The site on the GrpE protein of a Saprospiraceae bacterium posed a problem of mixed chemistry. Its helices set acidic and basic side chains among nonpolar ones, and the nearby loops and strands were largely polar. A nanobody had to cover the greasy spots while replacing the hydrogen bonds that polar groups otherwise make with water.

Target sequence: MLTEENKNPIEDLIESGNEDANPEMASSNSANLPDNSNSDELEKLKAELIDQKDKFLRLYAEFDNFKRRTSKERIDLIKTAGQDIIVELLGILDDFERAQRMSVETENKNLYPEGMELIYNKFFSLLTHKGLKALDSTGTDFNPELHEAIAEIPASSDSLKSKVIDTTEKGYYLGDKIIRFAKVVVGK

Starting nanobody: QVQLQESGGGLVQAGGSLRLSCAASGNISRPLSMGWYRQAPGKEREFVAGIRSGGNTNYADSVKGRFTISRDNAKNTVYLQMNSLKPEDTAVYYCAVPLPGSSFYSLKVAYWGQGTQVTVSS

Structure prediction before any mutation:
């Protein structure tokens, strides 16, 4: 909300008093009756001018606020366009990472051949160029605004209490917005 | 596929220092979490120090305060500065990339390096 005391072009009109903008009216009226016709009309016009200037300032402020809000909403829409599609694609990233895990755990390189790694890296890079960024969760403090704890295990040391021990499903940002919480195992 | 090359190992007297390097090469399109492990003769491989893709570091209790891990993101290289070396630090040191989301302590590793020998004489 703007204060009305600052550099507003309309303040010059209000401070002038408006007498310089109009021809002077010389009126020598009779002494028997107060002549309110010209003086009352001038006071009404001055009051109306002030009222109209105030209404204009309020409308201008409202329009400026609407413009700012609309511009911000447009920027936010552009930053997160395609979010629903990208969220669905995260499952494919998860599938690649699960295949890699199984390949290592079963000592079967056919489950994650080099061609699959190349495709994964290209896919991840494309999504990164669209604004996707993985949360770096393992080893950090548990944060319920970023993480969903699916299990708690005894910490092997006091330094691991309340920390993310393992990330079972990665979380992601799109731009500045969390689009998926990480599913984690927490030390207790 | 990612290939890891360790360097900087050698013989050093107790109380001395060494700096290990691990260069990651190959098809790398994202920051990697990388860690150092060691294996002494007759013992199981154990975690030493690691740095997550976001910059967080972890150290085994036996090396805290003596070892420092750091990373040069431009070169995909991690360094292990090993100070105040003791004879019990003698081991083959391996660089590794853990599986996505896995703790360094789990030993669930996608890529291992070949290892570099560190020998600390008394």
């Amino acid at each position: 909300m703007l204060t009305e005391e600052n550099k507003n072009p309309i303040e010059d009109l209000i401070e002038s008093g408006n007498e310089d903008a109009n021809p002077e009216m010389a009126s020598s009226n009779s002494a028997n009756l107060p002549d309110n016709s010209n003086s009352d009309e001038l006071e009404k016009l001055k009051a109306e001018l002030i009222d109209q200037k105030d209404k204009f300032l309020r409308l201008y402020a409202e329009f400026d606020n609407f413009k700012r809000r609309t511009s911000k909403e447009r920027i936010d829409l552009i930053k997160t366009a395609g979010q629903d599609i990208i969220v669905e694609l995260l499952g494919i990233l998860d599938d690649f990472e699960r295949a890699q895990r199984m390949s290592v755990e079963t000592e079967n390189k056919n489950l994650y051949p080099e061609g699959m790694e190349l495709i994964y890296n290209k896919f991840f890079s494309l999504l990164t160029h669209k604004g996707l960024k993985a949360l770096d969760s393992t080893g950090t403090d548990f944060n319920p605004e970023l993480h969903e704890a699916i299990a708690e295990i005894p910490a092997s040391s006091d330094s691991l209490k309340s920390k993310v021990i393992d990330t079972t499903e990665k979380g992601y940002y799109l731009g500045d917005k969390i689009i998926r919480f990480a599913k984690v195992v927490v030390g207790k | 596929q990612v290939q890891l090359q360790e360097s900087g190992g050698g013989l050093v007297q107790a109380g001395g220092s060494l700096r290990l390097s691990c260069a990651a090469s190959g098809n790398i399109s994202r920051p990697l979490s990388m860690g150092w492990y060691r294996q002494a003769p007759g013992k199981e491989r154990e975690f030493v120090a690691g740095i997550r893709s976001g910059g967080n570091t972890n150290y085994a209790d036996s090396v805290k305060g003596r070892f420092t891990i750091s990373r040069d993101n431009a070169k995909n290289t991690v360094y292990l500065q090993m100070n105040s070396l003791k004879p019990e630090d003698t081991a083959v040191y391996y660089c590794a990339v853990p599986l996505p989301g896995s703790s360094f302590y789990s030993l669930k590793v996608a890529y291992w390096g070949q290892g570099t020998q560190v020998t600390v004489s008394s």

All structures and outcomes here came from a prediction model, and nothing was measured. Numbering ran sequentially along each chain, not by an antibody scheme.

At the start, the binder's CDR1 loop lay against target L118, Y120 and N121, CDR2 met target D136 and T138, and CDR3 reached from the helix bearing target R101 across to T167. Each mutant carried one mutation and was compared with the template, the best design up to that point.

## Mutant 1: position 102

Changing S to F at position 102 made the modelled interaction far weaker. This CDR3 serine had only grazed target R101, T138 and D166, and with phenylalanine the binder could not be placed reliably. The ring may have been too bulky for the space.

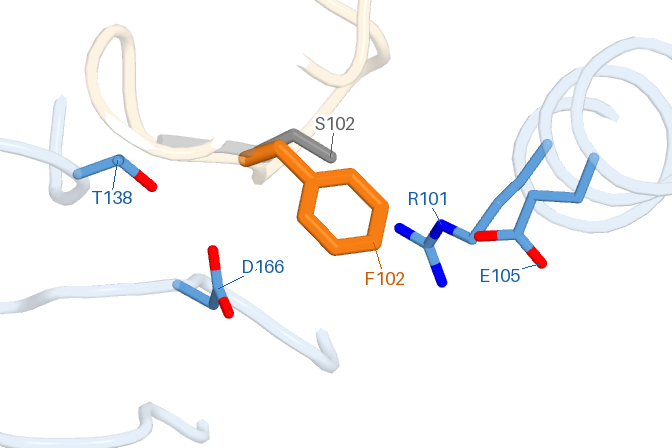
S to F at position 102, with the old side chain gray, the new one orange, and target R101, E105, T138 and D166 blue. Throughout, dashed lines are the polar contacts of just the one model drawn; only those that persist from model to model count as bonds in the text.

## Mutant 2: position 99

L to E at position 99 had a strongly negative predicted effect. The CDR3 leucine had rested against target Q100, R101 and V104, whereas the mutant gave no trustworthy complex. A long, charged side chain probably suited the nonpolar V104 poorly, despite the arginine nearby.

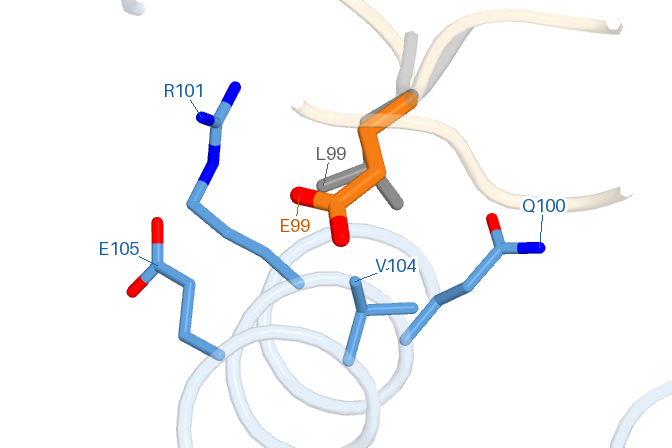
L to E at position 99, overlaid on the template's pose beside target Q100, R101, V104 and E105.

## Mutant 3: position 99

With L to N at position 99, the mutant scored below the template. Asparagine stayed against target R101 and V104 but left Q100, while binder P100 shifted its packing from target E97 to Q100 and R101. An amide was plausibly a poorer partner for valine than leucine had been.

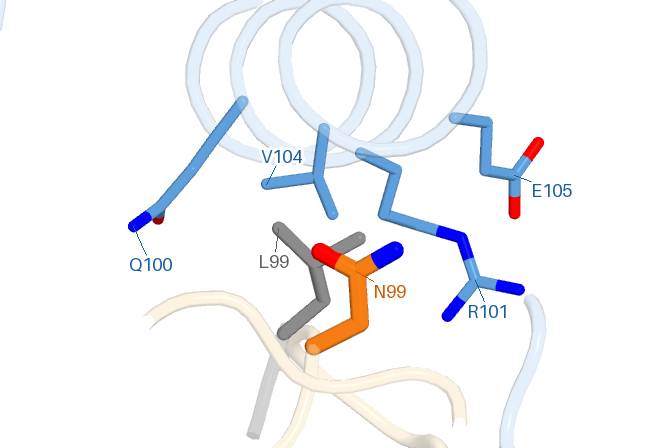
L to N at position 99, with target Q100, R101, V104 and E105.

## Mutant 4: position 102

The modelled interaction weakened with S to N at position 102. Asparagine hydrogen-bonded to target R101, which serine had only brushed. That bond perhaps failed to repay the cost of fitting in a larger polar group and stripping away its water.

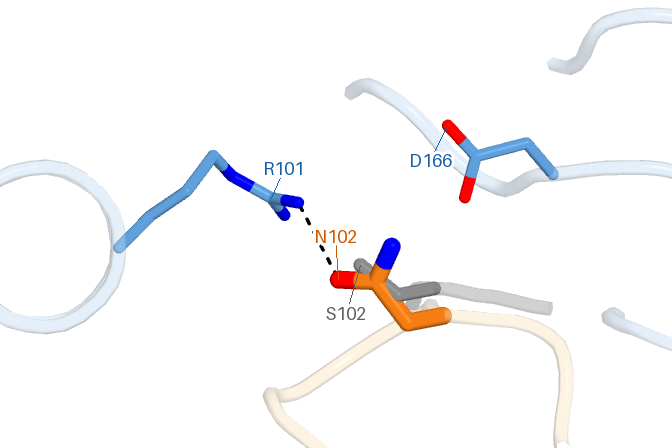
S to N at position 102, near target R101 and D166.

## Mutant 5: position 111

The predicted effect of Y to D at position 111 was negative. The CDR3 tyrosine had hydrogen-bonded to target E117, and aspartate found no lasting partner. It was shorter, lacked the donor hydroxyl and may have been repelled by the glutamate.

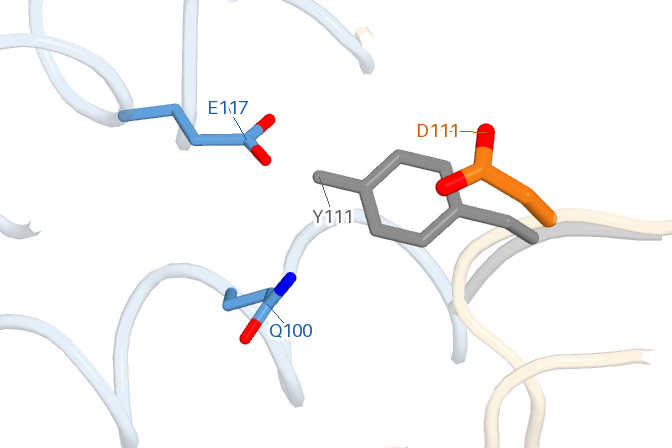
Y to D at position 111, with target Q100 and E117.

## Mutant 6: position 103

S to G at position 103 scored about level with the template and was not kept. Both residues skimmed target T138, I165 and D166, suggesting that the hydroxyl contributed little. New packing between binder Y105 and target L160 brought no evident benefit.

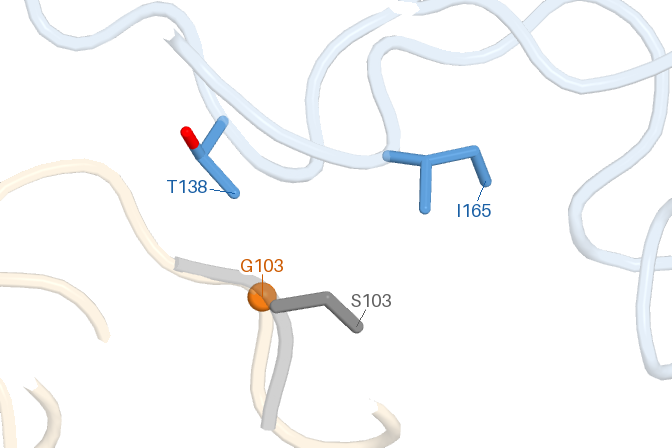
S to G at position 103, beside target T138 and I165.

## Mutant 7: position 100

Mutating P to H at position 100 weakened the modelled interaction. Histidine preserved the packing on target E97 and the backbone hydrogen bond to R101, added packing on Y120 and K170, and hydrogen-bonded to K170. Binder N56 also gained a bond to the backbone of target G139. These gains did not explain the result; possibly proline's rigidity had held CDR3 in shape.

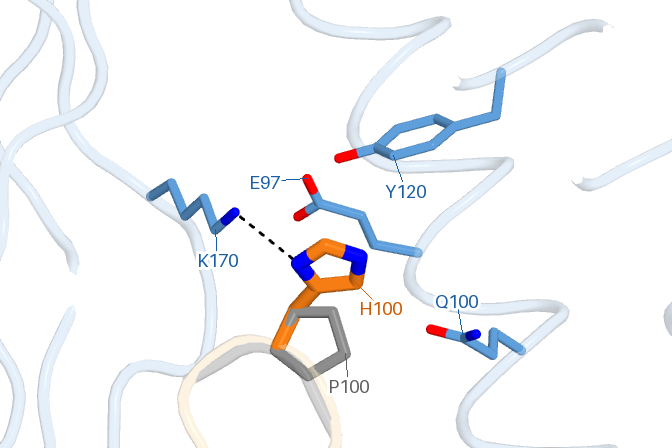
P to H at position 100, among target E97, Q100, Y120 and K170.

## Mutant 8: position 54

G to S at position 54 had a neutral predicted effect, so the template stayed. Serine retained this CDR2 residue's backbone hydrogen bond to target D136 and added a side-chain bond and packing there. Competition from water may have cancelled the gain.

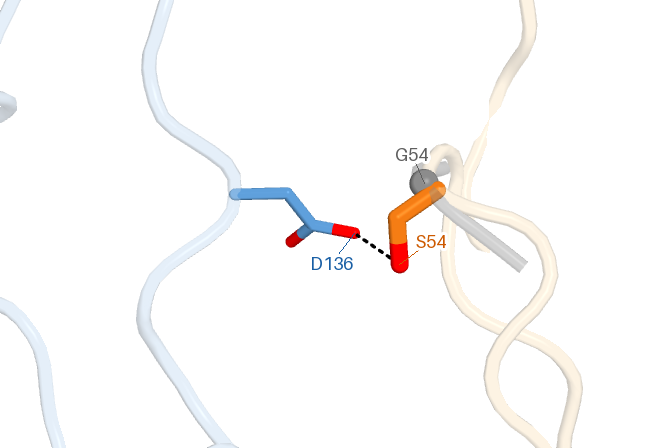
G to S at position 54, next to target D136.

## Mutant 9: position 56

The mutant with N to S at position 56 scored below the template. Asparagine had lightly touched target D136 and T140, and the shorter serine brushed only D136. So faint a change offered no clear explanation.

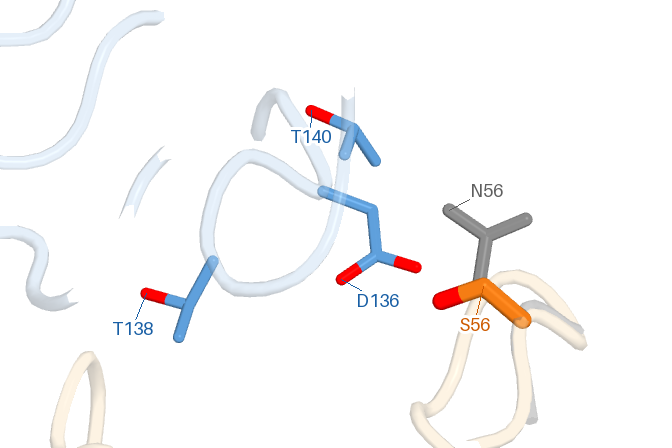
N to S at position 56, with target D136, T138 and T140.

## Mutant 10: position 108

After K to Y at position 108, the modelled interaction was much weaker. The CDR3 lysine had formed a salt bridge with target E105, despite lying near the like-charged R101. Tyrosine left the binder without a dependable placement, which could reflect the lost charge pair, the added bulk or both.

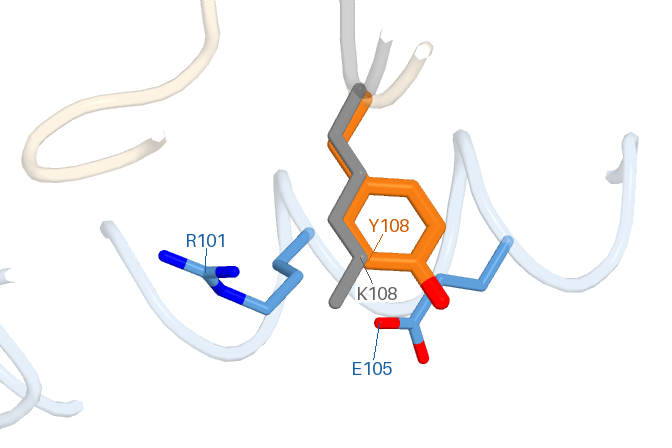
K to Y at position 108, near target R101 and E105.

## Mutant 11: position 99

L to Y at position 99 scored far below the template. Where leucine had fitted against target Q100, R101 and V104, tyrosine yielded no convincing arrangement. There was probably too little room against the helix for a ring.

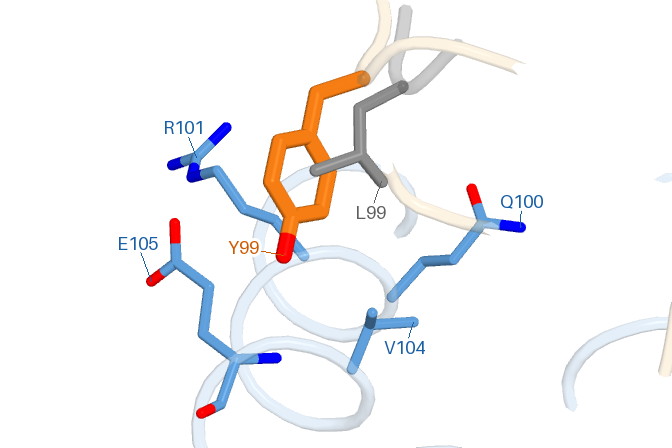
L to Y at position 99, with target Q100, R101, V104 and E105.

## Mutant 12: position 99

L to T at position 99 strengthened the modelled interaction, and this mutant became the template. Threonine kept the packing on target R101 and V104 but gave up Q100, which binder P100 now covered. Binder K108 also settled against target E105. Asparagine had touched the same residues as threonine and fared worse than leucine, so threonine's compact, branched shape and methyl group likely mattered.

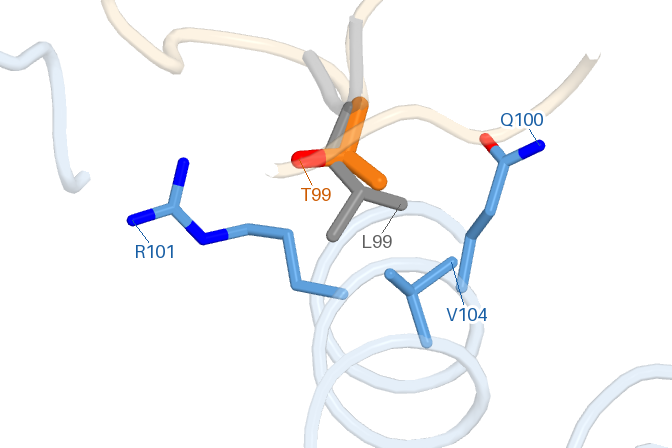
L to T at position 99, against target Q100, R101 and V104.

## Mutant 13: position 58

The predicted effect of N to E at position 58 was positive, and the mutation joined T99 in the template. The CDR2 asparagine had grazed target G139, and glutamate grazed T138 as well. Elsewhere, binder A110 came to rest on target Q100. No salt bridge appeared, and the contacts left the cause uncertain.

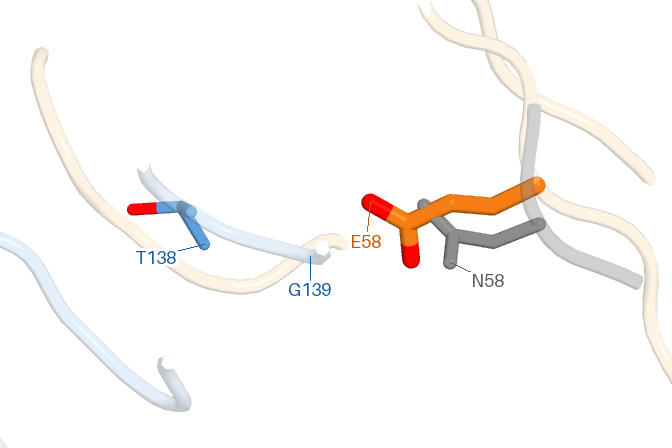
N to E at position 58, near target T138 and G139.

## Mutant 14: position 102

With S to Y at position 102, the mutant fell far below the template. Serine by now hydrogen-bonded to target R101, while tyrosine produced no reliable complex. Together with phenylalanine and asparagine, this pointed to a size limit.

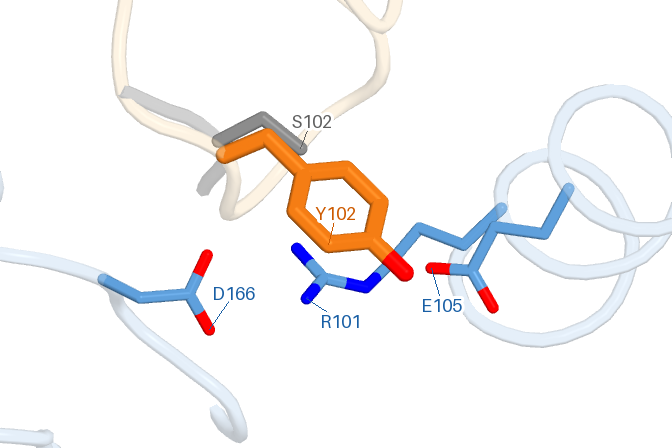
S to Y at position 102, overlaid on the template's pose beside target R101, E105 and D166.

## Mutant 15: position 110

The modelled interaction grew stronger with A to L at position 110, which was carried forward with T99 and E58. Like alanine, leucine lay against target Q100, presumably burying more surface. Binder V2 gained packing on target E117, binder Y111 regained its hydrogen bond to that glutamate, and the backbone of binder G55 bonded to target D136. In exchange, binder S102 lost its bond to target R101, and binder K108 its packing on target E105. The benefit may therefore have involved a wider resettling.

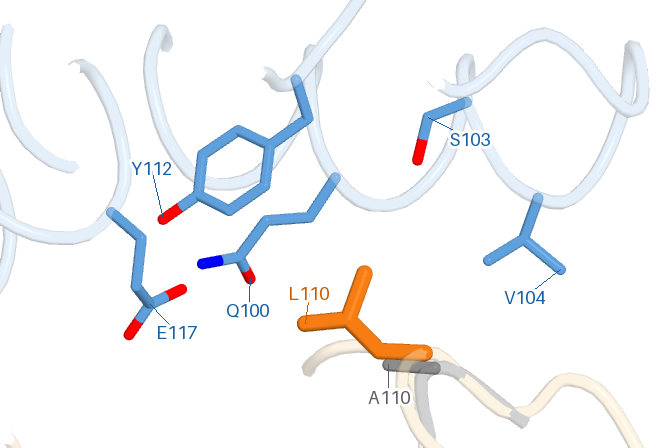
A to L at position 110, with target Q100, S103, V104, Y112 and E117.

## Mutant 16: position 99

T to Q at position 99 had a large negative predicted effect. Threonine had nestled against target R101 and V104, but with glutamine the binder's placement became uncertain. Since uncharged glutamine fared badly as glutamate had, length and polarity seemed a likelier cause than charge alone.

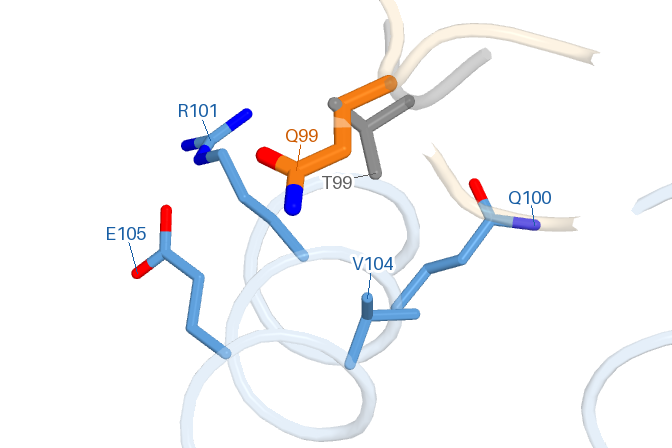
T to Q at position 99, with target Q100, R101, V104 and E105.

## Mutant 17: position 31

P to Q at position 31 left the modelled interaction essentially unchanged and was not adopted. Neither residue engaged the target steadily, which probably explained the tolerance at this CDR1 position. Binder N56 gained packing on target D136, to no apparent advantage.

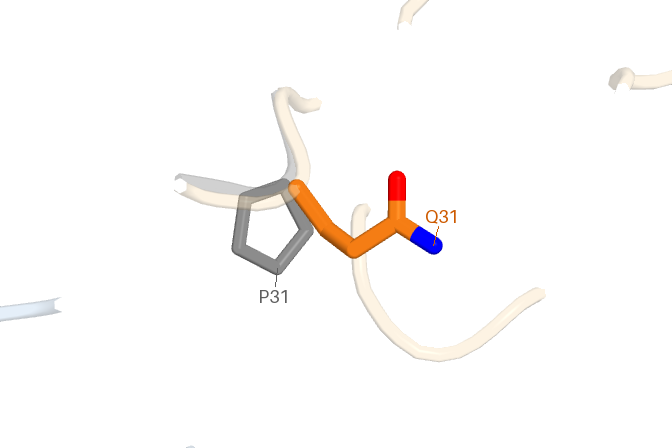
P to Q at position 31, with no target residue close enough to draw.

## Mutant 18: position 30

R to S at position 30 scored below the template. The CDR1 arginine had formed a salt bridge with target E117, lain against Y120 and F124, and hydrogen-bonded to N121. Serine sustained none of this, probably for lack of reach and charge. Binder S29 gained packing on target N121, and binder V2 traded packing on target E117 for a backbone hydrogen bond, without making up the loss.

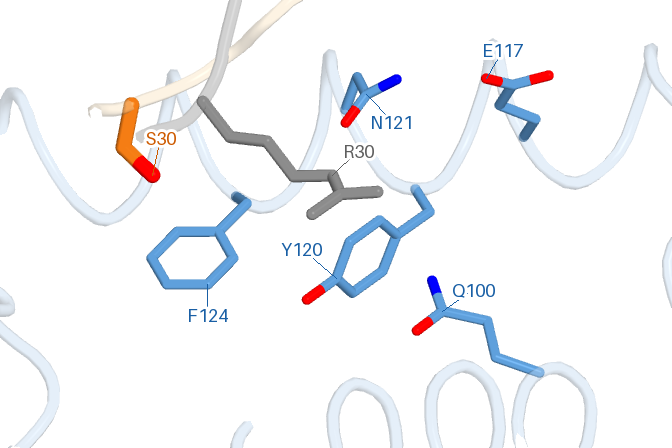
R to S at position 30, with target Q100, E117, Y120, N121 and F124.

## The final design and what the predictions favored

The best design combined L to T at position 99, N to E at position 58 and A to L at position 110. It scored far above the starting nanobody, and its interface was predicted with confidence.

Final sequence: QVQLQESGGGLVQAGGSLRLSCAASGNISRPLSMGWYRQAPGKEREFVAGIRSGGNTEYADSVKGRFTISRDNAKNTVYLQMNSLKPEDTAVYYCAVPTPGSSFYSLKVLYWGQGTQVTVSS

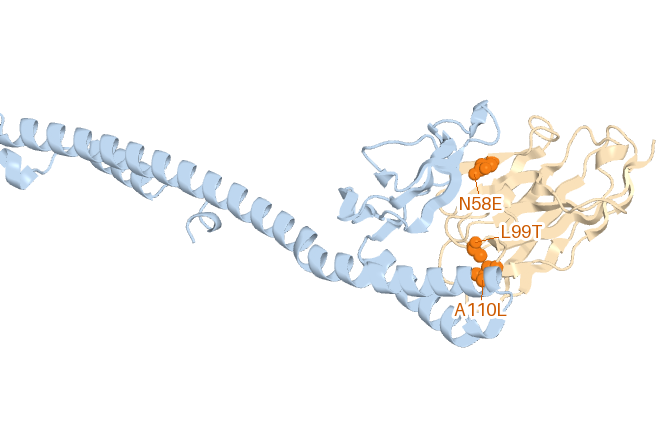
The whole final complex, with the target pale blue, the binder pale orange and the side chains that differ from the start as orange spheres.

In the binder's CDR3, the predictions favored a compact, partly nonpolar threonine at 99 against target R101 and V104, proline at 100, a small serine at 102, and leucine over alanine at 110 against target Q100. The backbone of binder G101, never mutated, bonded to target T138 and T167.

Around these, they favored long side chains that complemented the target's acids: binder K108 for target E105, and binder Y111 and R30 for target E117, with the arginine also covering target Y120 and F124. CDR2 held target D136 largely through hydrogen bonds and, for unclear reasons, did better with asparagine at 56 and glutamate at 58.

The predictions most disfavored aromatic rings at binder positions 99, 102 and 108 and long polar side chains at 99, followed by the shorter replacements at 30, 56 and 111. Extra hydrogen bonds from positions 54, 100 and 102 brought no predicted gain, suggesting that fit mattered more at this site than added contacts.